The target is the regulatory protein RecX from Muribaculaceae.

Target sequence: MTKKEFEERTGYTIPEDRYKEIEAMYLEAGEGIDKDAFCKDFKHHSDSVLLYRYYQQSTNLKEKLDDLRAERLETARLLIKEAADIDSATLRNQAIKLLGHKTYLREKIKLGIEFDAYDYELVTEFL

Starting antibody Fv, numbered sequentially along each chain: VH: EVKLLESGPGLVAPSESLSITCTISGFPLKKYRMSWIRQPPGKGLEWLGVIWKDGNTYFNSLFKSRLSITRDNSKSQVFLEMDSLQTDDTAMYYCAKAFYSPDSDYWGQGTSVTVSS VL: EIVMTQSPKFMSTSIGDRVNITCKATQNVNSLLTWYQQKPGQSPQALIFLADTRYTGVPARFTGSGSGTDFTLTINNVKSEDLADYFCLQDTYETSTFGSGTKLEIK

Predicted complex (target, then binder):
Amino acid sequence: MTKKEFEERTGYTIPEDRYKEIEAMYLEAGEGIDKDAFCKDFKHHSDSVLLYRYYQQSTNLKEKLDDLRAERLETARLLIKEAADIDSATLRNQAIKLLGHKTYLREKIKLGIEFDAYDYELVTEFL
Amino acid sequence: EVKLLESGPGLVAPSESLSITCTISGFPLKKYRMSWIRQPPGKGLEWLGVIWKDGNTYFNSLFKSRLSITRDNSKSQVFLEMDSLQTDDTAMYYCAKAFYSPDSDYWGQGTSVTVSS
Amino acid sequence: EIVMTQSPKFMSTSIGDRVNITCKATQNVNSLLTWYQQKPGQSPQALIFLADTRYTGVPARFTGSGSGTDFTLTINNVKSEDLADYFCLQDTYETSTFGSGTKLEIK
Repeated sequence: MTKKEFEERTGYTIPEDRYKEIEAMYLEAGEGIDKDAFCKDFKHHSDSVLLYRYYQQSTNLKEKLDDLRAERLETARLLIKEAADIDSATLRNQAIKLLGHKTYLREKIKLGIEFDAYDYELVTEFL
Repeated sequence: EVKLLESGPGLVAPSESLSITCTISGFPLKKYRMSWIRQPPGKGLEWLGVIWKDGNTYFNSLFKSRLSITRDNSKSQVFLEMDSLQTDDTAMYYCAKAFYSPDSDYWGQGTSVTVSS
Repeated sequence: EIVMTQSPKFMSTSIGDRVNITCKATQNVNSLLTWYQQKPGQSPQALIFLADTRYTGVPARFTGSGSGTDFTLTINNVKSEDLADYFCLQDTYETSTFGSGTKLEIK
């Protein structure tokens, strides 16, 4: 469904960034969805209700998110190990970027890798 | 199996020096810090010092002028040296691998050092 | 210099009781505190690190709590094998300090 078509069916004028969010909800419902039913739901419900309704109907999006989170975690764990093996602040900082400070420290503990001076500073700041 | 074994002289005369060797097996020493602790008979634990994997050392301020800690990663050994021993330095001396991990805090059985004429 | 003071110095308790051992620091040590158990004739063994996290194999009846300057080791449902001396250890990247110790006896 195009932005122009959506605006015609709903009577709303929608910014491009906002329409991209709406389009994502529509595409997750899959092919063959009734355009008039979707636009009617949009007119009568808040974004929170629409997101909940269409997110609950899409197990594929949930599975993709879970897969991406698992990949991110495994990538970060590999970076933590390699950073410790070669004493690399660059690889450590990449792992922190993927996980955040708190999760980085917890994963480092789970991996059995000893804290260095930088990690002690992070404990005082974030744990 | 992780194993730490302290080996020292047993008996030391007052004013002399102490050398204790900690021999490690079951883990790669080069990746970990090692600590030295002592326990006088019937008393509590006294932390002596630590050597980090990069060779940096830190000592208890009460003993700092008398202590030296070194490591030889190729032999899986850590060494404690203490100068100018007195009778109140009589204790059980331990090496330990301790850091923040659920499966990695290990202590040796200790070696007894008596300072006596 | 950080001083770690434990209370009580000595405690006598019965099997099944709940025991609290406290450790107080003269300065803020954040969560950098470890609890040790030393049974008679044995080397110390770690129970809890980072104030509240049990080492592998430590029974769930041992719990740690606190942060900053005040820390507590709690032993629920005390057993005869819990007869030991207990020590806290504060840790920094540079230096560490043991607490004064608590002797636990079982009636």

All structures and outcomes here come from computation, not from experiments.

Trial 1 combines VH F99L+P102Q with VL F49L+Y93W. In CDR-H3, VH F99 rests against the target's G112 and E114. VH P102 and the framework residue VL F49 meet target I109, while VL Y93 in CDR-L3 covers target D116, A117 and Y120. The variant is predicted to bind more weakly. It has no reliable pose, so the loss cannot be traced to any one mutation.

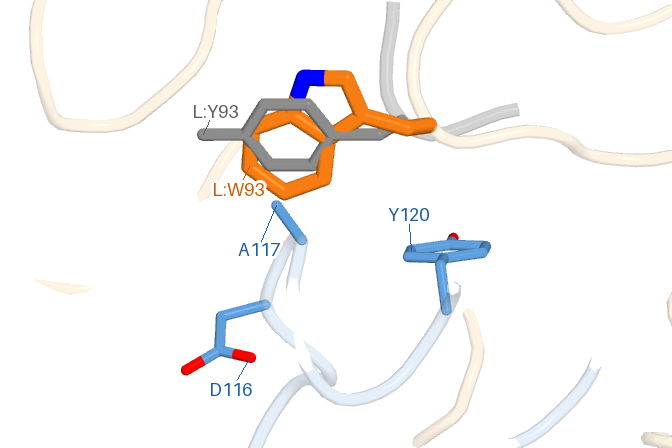
VL Y93W beside target D116, A117 and Y120, with the old side chain gray, the new one orange and target residues blue. Here and below, any dashes link polar atoms that lie close in one sampled model; the text goes by what most predictions agree on, which may be fewer bonds.

Trial 2 is VH R33I+S101D. The CDR-H1 arginine makes a salt bridge and a backbone hydrogen bond with target E114, and also hydrogen-bonds to target Y120. The serine only grazes target I109 and G112. Computed binding goes down. No clear pose emerges, but removing a positive charge and adding a negative one plausibly suits a glutamate-bearing site poorly.

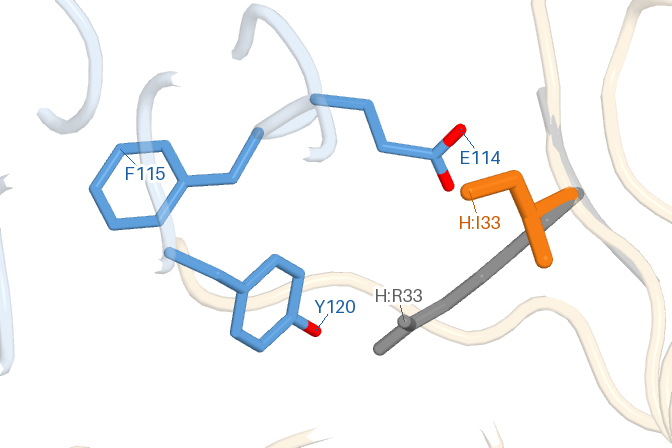
VH R33I, laid onto the earlier pose, near target E114, F115 and Y120.

Trial 3 makes VL N30H in CDR-L1, where the asparagine lies against target T124. This is predicted to be helpful, and it is carried forward. Histidine keeps the contact and adds a hydrogen bond to the backbone of target T124. That bond may explain the gain, although it does not persist in later models.

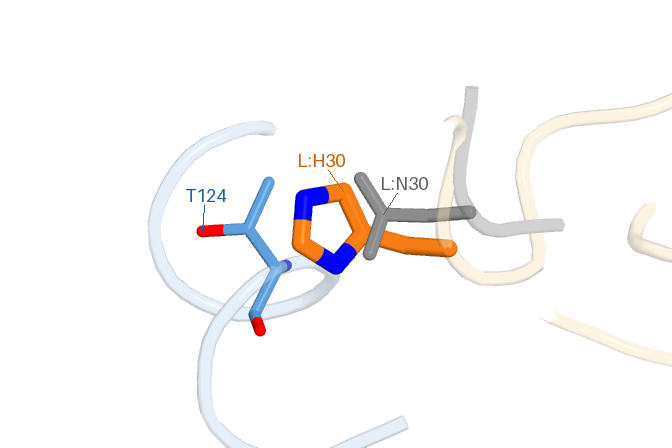
VL N30H next to target T124.

Trial 4 joins VH P28S to VL S31E+L32F+D91M. The proline has no steady target contact. VL S31 hydrogen-bonds to the backbone of target L127, VL L32 touches target Y120 and V123, and VL D91 hydrogen-bonds to that same tyrosine. Computed binding falls sharply, leaving no trustworthy pose. Disturbing two neighbors of target Y120 at once is one possible cause.

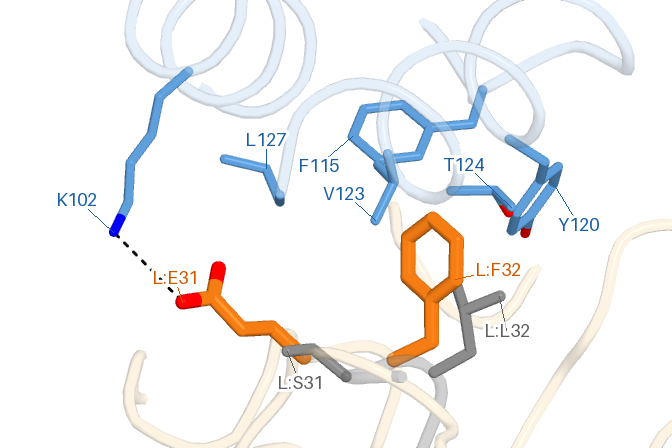
VL L32F+S31E with target residues including Y120, V123, T124 and L127.

Trial 5 tries VL L50V in CDR-L2, where leucine lightly brushes target R106, I109, F115 and V123. The mutation is predicted to be harmful. Valine settles against target I109, but its shorter side chain may give up the leucine's broader reach.

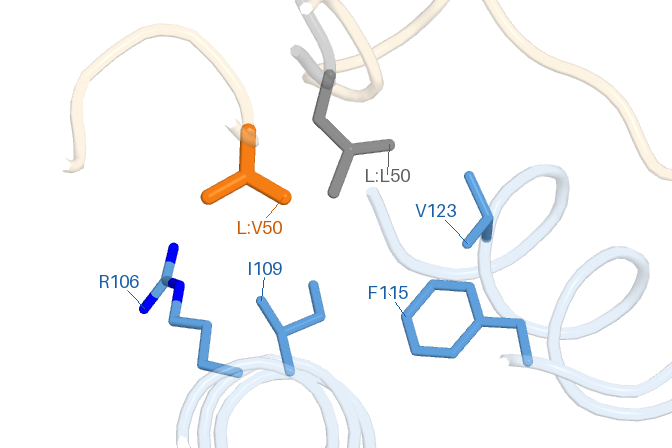
VL L50V among target R106, I109, F115 and V123.

Trial 6 changes CDR-H3 with VH Y100F+P102Y. The old tyrosine sits against target F115 and Y120, and the proline just reaches target I109. The pair is predicted to bind more tightly and joins the best design so far. VH F100 keeps both aromatic partners, VH Y102 lies along target I109 and K110, and VH Y32 gains a hydrogen bond to the backbone of target G112. Fuller packing is a likely reason, though neither mutation is tested alone.

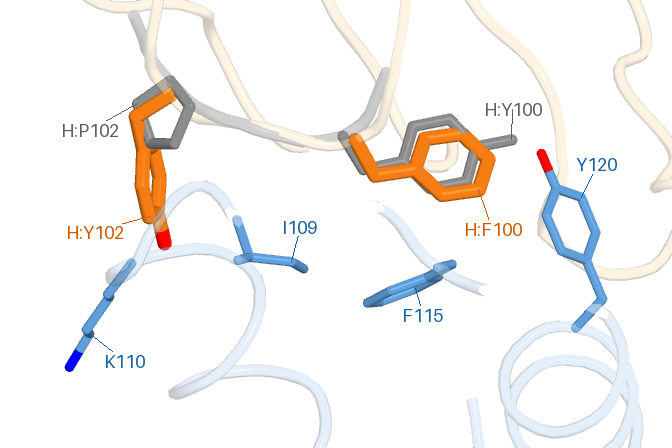
VH Y100F+P102Y with target I109, K110, F115 and Y120.

Trial 7 is VL T92N, at a CDR-L3 position in marginal contact with target Y120. Computed binding goes up, so the mutation stays. The asparagine touches that tyrosine just as faintly, and the contacts do not explain the improvement.

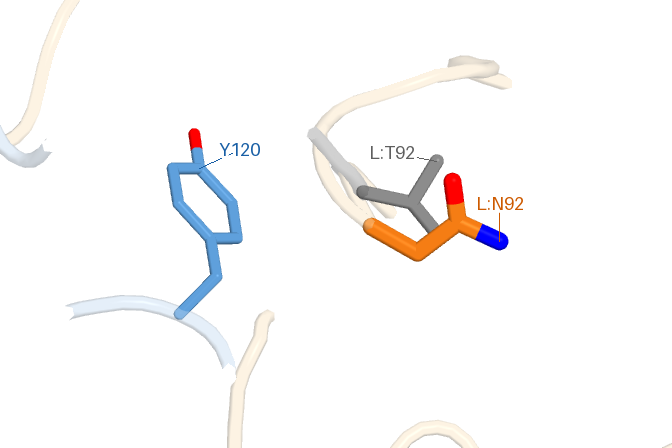
VL T92N near target Y120.

Trial 8 brings together VH A98M+F99L and VL S31K+T95S. VH F99 presses on target G112 and E114, VL S31 bonds to the backbone of target L127, and the other two have no lasting contact. The variant is predicted to bind more tightly, and all four mutations are kept. VH L99 preserves the phenylalanine's contacts, VH M98 grazes target E114, and VL K31 gives up the serine's bond. Meanwhile, VH S101 gains a hydrogen bond to the backbone of target I109. CDR-H3 may be seated better, but no single mutation can take the credit.

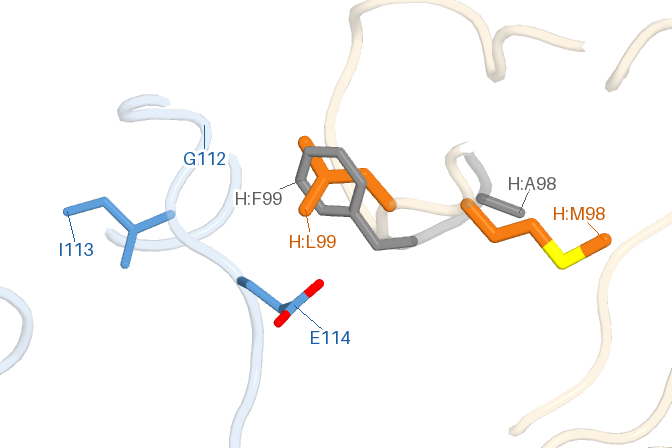
VH F99L+A98M beside target G112, I113 and E114.

Trial 9 makes VL N92L, replacing the asparagine at the edge of target Y120. Computed binding drops steeply, and no dependable pose is found. Since threonine and especially asparagine do better, this position may need a small polar side chain, perhaps to support the shape of CDR-L3.

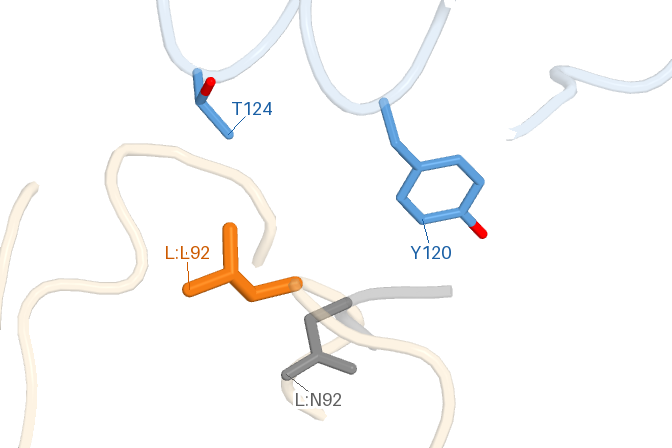
VL N92L, laid onto the earlier pose, near target Y120 and T124.

Trial 10 is VH K31Q+Y102N. The CDR-H1 lysine skims target D85 and E114, while the tyrosine leans on target I109 and K110. The pair is predicted to be harmless but no real improvement, and it is not adopted. VH Q31 still skims target E114, and VH N102 keeps only faint contact with the tyrosine's partners. A large ring at VH 102 therefore seems dispensable, unless the glutamine offsets its loss.

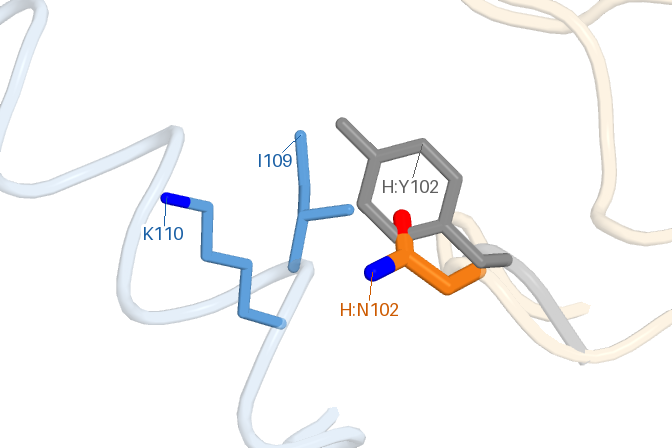
VH Y102N with target I109 and K110.

Trial 11 restores four starting residues through VH L99F+Y102P and VL K31S+N92T. Beforehand, VH L99 contacts target G112 and E114, and VH Y102 contacts target I109 and K110. VL K31 brushes target V123 and L127, and VL N92 brushes target Y120. The result is predicted to bind much more weakly. VL S31 regains its backbone bond, but the pose shifts: VH R33 and VH F100 lose their hold on target Y120, and VH S101 loses its bond to target I109. New packing by VH F100 on target I109, I113 and E114 apparently cannot compensate.

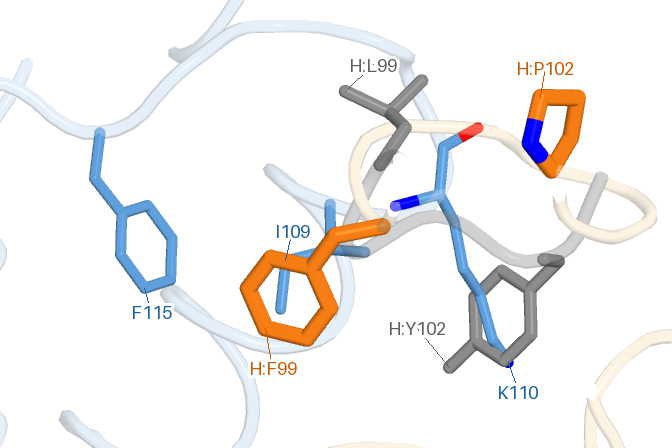
VH L99F+Y102P near target I109, K110 and F115, with the old binder laid onto the new pose.

Trial 12 pairs VH R33Y with VL L32M. The arginine hydrogen-bonds to target E114 and Y120, and the leucine nestles against target Y120 and V123. Together the mutations are predicted to be very harmful. Without a credible pose the cause is uncertain, but both could upset the fit around target Y120.

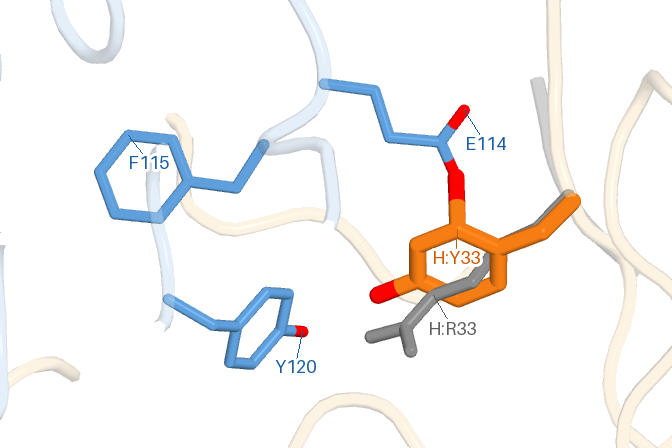
VH R33Y beside target E114, F115 and Y120.

Trial 13 combines VH F100T with VL H30S. The phenylalanine lies against target F115 and Y120, and the histidine against target T124. Computed binding goes far down, and the antibody cannot be placed with confidence. Swapping two rings for small polar side chains probably strips away packing, including that against the target's aromatic pair.

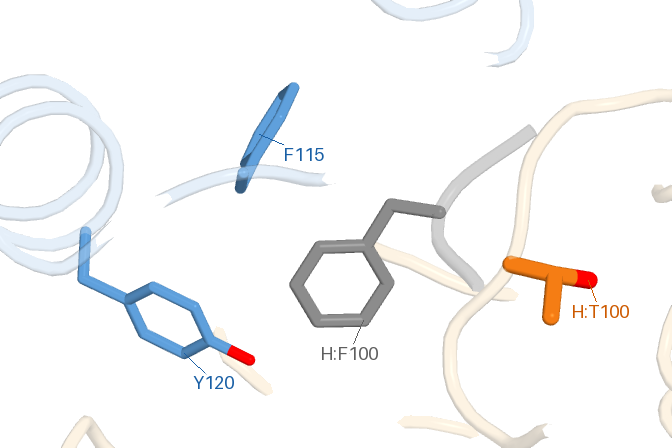
VH F100T, laid onto the earlier pose, with target F115 and Y120.

Trial 14 makes VH R33M and VL Y93K. The arginine links target E114 and Y120, while the tyrosine spans target D116, A117 and Y120. This variant is predicted to bind far more weakly. Methionine keeps the packing and backbone bond at target E114 but makes no hydrogen bond to target Y120. Lysine touches only target Y120, VL D91 loses its grip on that residue, and VH W52 trades target E114 for D116 and A117. The likely problem is that the hydrogen bonds around target Y120 come apart.

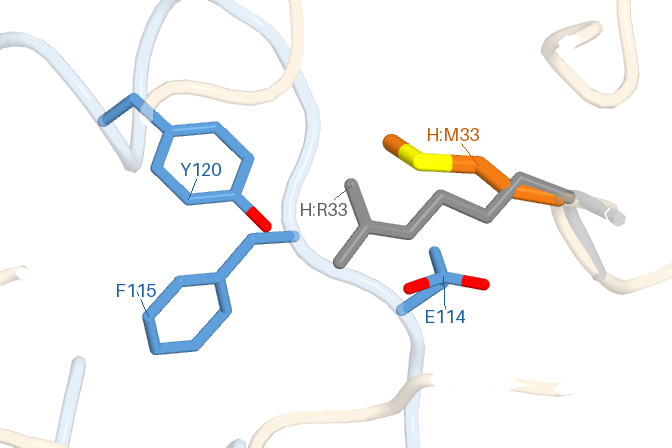
VH R33M near target E114, F115 and Y120.

Trial 15 is VH R33P alone, changing the same partner of target E114 and Y120. It is predicted to be severely harmful and yields no reliable pose. Proline has neither a backbone NH nor arginine's long polar side chain, so it probably forfeits the hydrogen bonds and may also distort the loop.

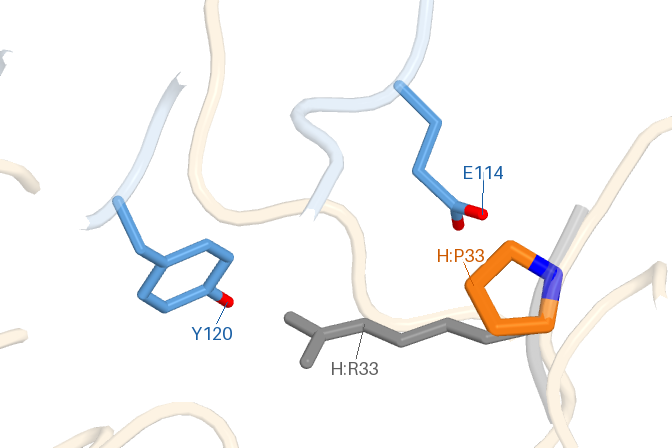
VH R33P, laid onto the earlier pose, with target E114 and Y120.

Trial 16 is VH R33A+L99F. Both old residues rest on target E114, with the arginine also reaching target Y120 and the leucine target G112. Computed binding falls a long way. In a shifted pose, alanine retains only the backbone bond to target E114, and phenylalanine no longer covers target G112. VH S101 also loses its bond to target I109, and VL D91 its packing on target Y120. The backbone bond at VH 33 seems insufficient on its own.

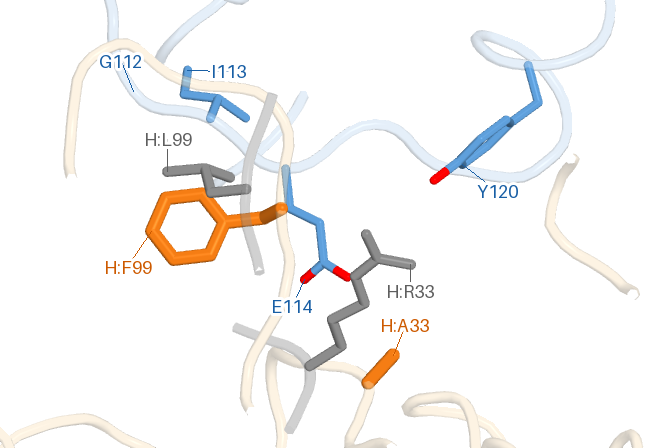
VH L99F+R33A among target G112, I113, E114 and Y120.

The best design overall is the one from trial 8. It carries VH A98M+F99L+Y100F+P102Y and VL N30H+S31K+T92N+T95S, has a confidently modelled interface, and is predicted to bind far more tightly than the start.

Final sequence: VH: EVKLLESGPGLVAPSESLSITCTISGFPLKKYRMSWIRQPPGKGLEWLGVIWKDGNTYFNSLFKSRLSITRDNSKSQVFLEMDSLQTDDTAMYYCAKMLFSYDSDYWGQGTSVTVSS VL: EIVMTQSPKFMSTSIGDRVNITCKATQNVHKLLTWYQQKPGQSPQALIFLADTRYTGVPARFTGSGSGTDFTLTINNVKSEDLADYFCLQDNYESSTFGSGTKLEIK

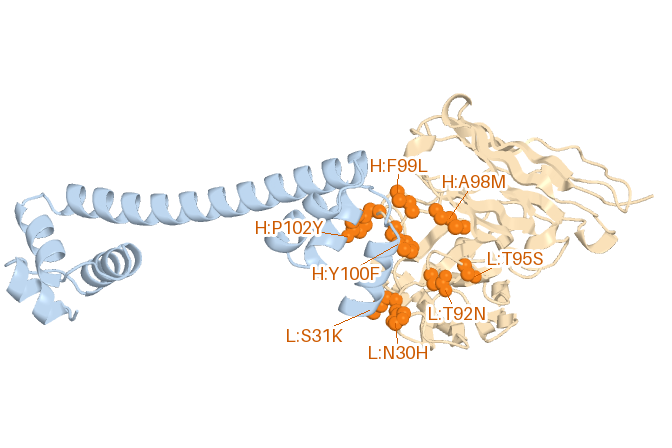
The final complex, with the target pale blue, the binder pale orange and side chains that differ from the start as orange spheres.

The predictions favor a binder that surrounds target Y120 while holding the stretch from target I109 to A117. Arginine at VH 33 connects target E114 to Y120, and aspartate at VL 91 also hydrogen-bonds to that tyrosine. Around them, the favored design places aromatic or hydrophobic side chains: VH W52, VH F100, VL L32 and VL Y93. CDR-H3 does well with leucine at VH 99, seated so that VH S101 can join VH Y32 in bonding to the target's backbone.

At the edges, the predictions prefer histidine to asparagine at VL 30, leucine to valine at VL 50, and asparagine to threonine at VL 92. VH 31 and VH 102 appear more forgiving. The models argue against leucine at VL 92, against combinations that shrink VH F100 or disturb the VL neighbors of target Y120, and most consistently against replacing VH R33: every variant lacking that arginine has lower computed binding, although only proline is tested alone.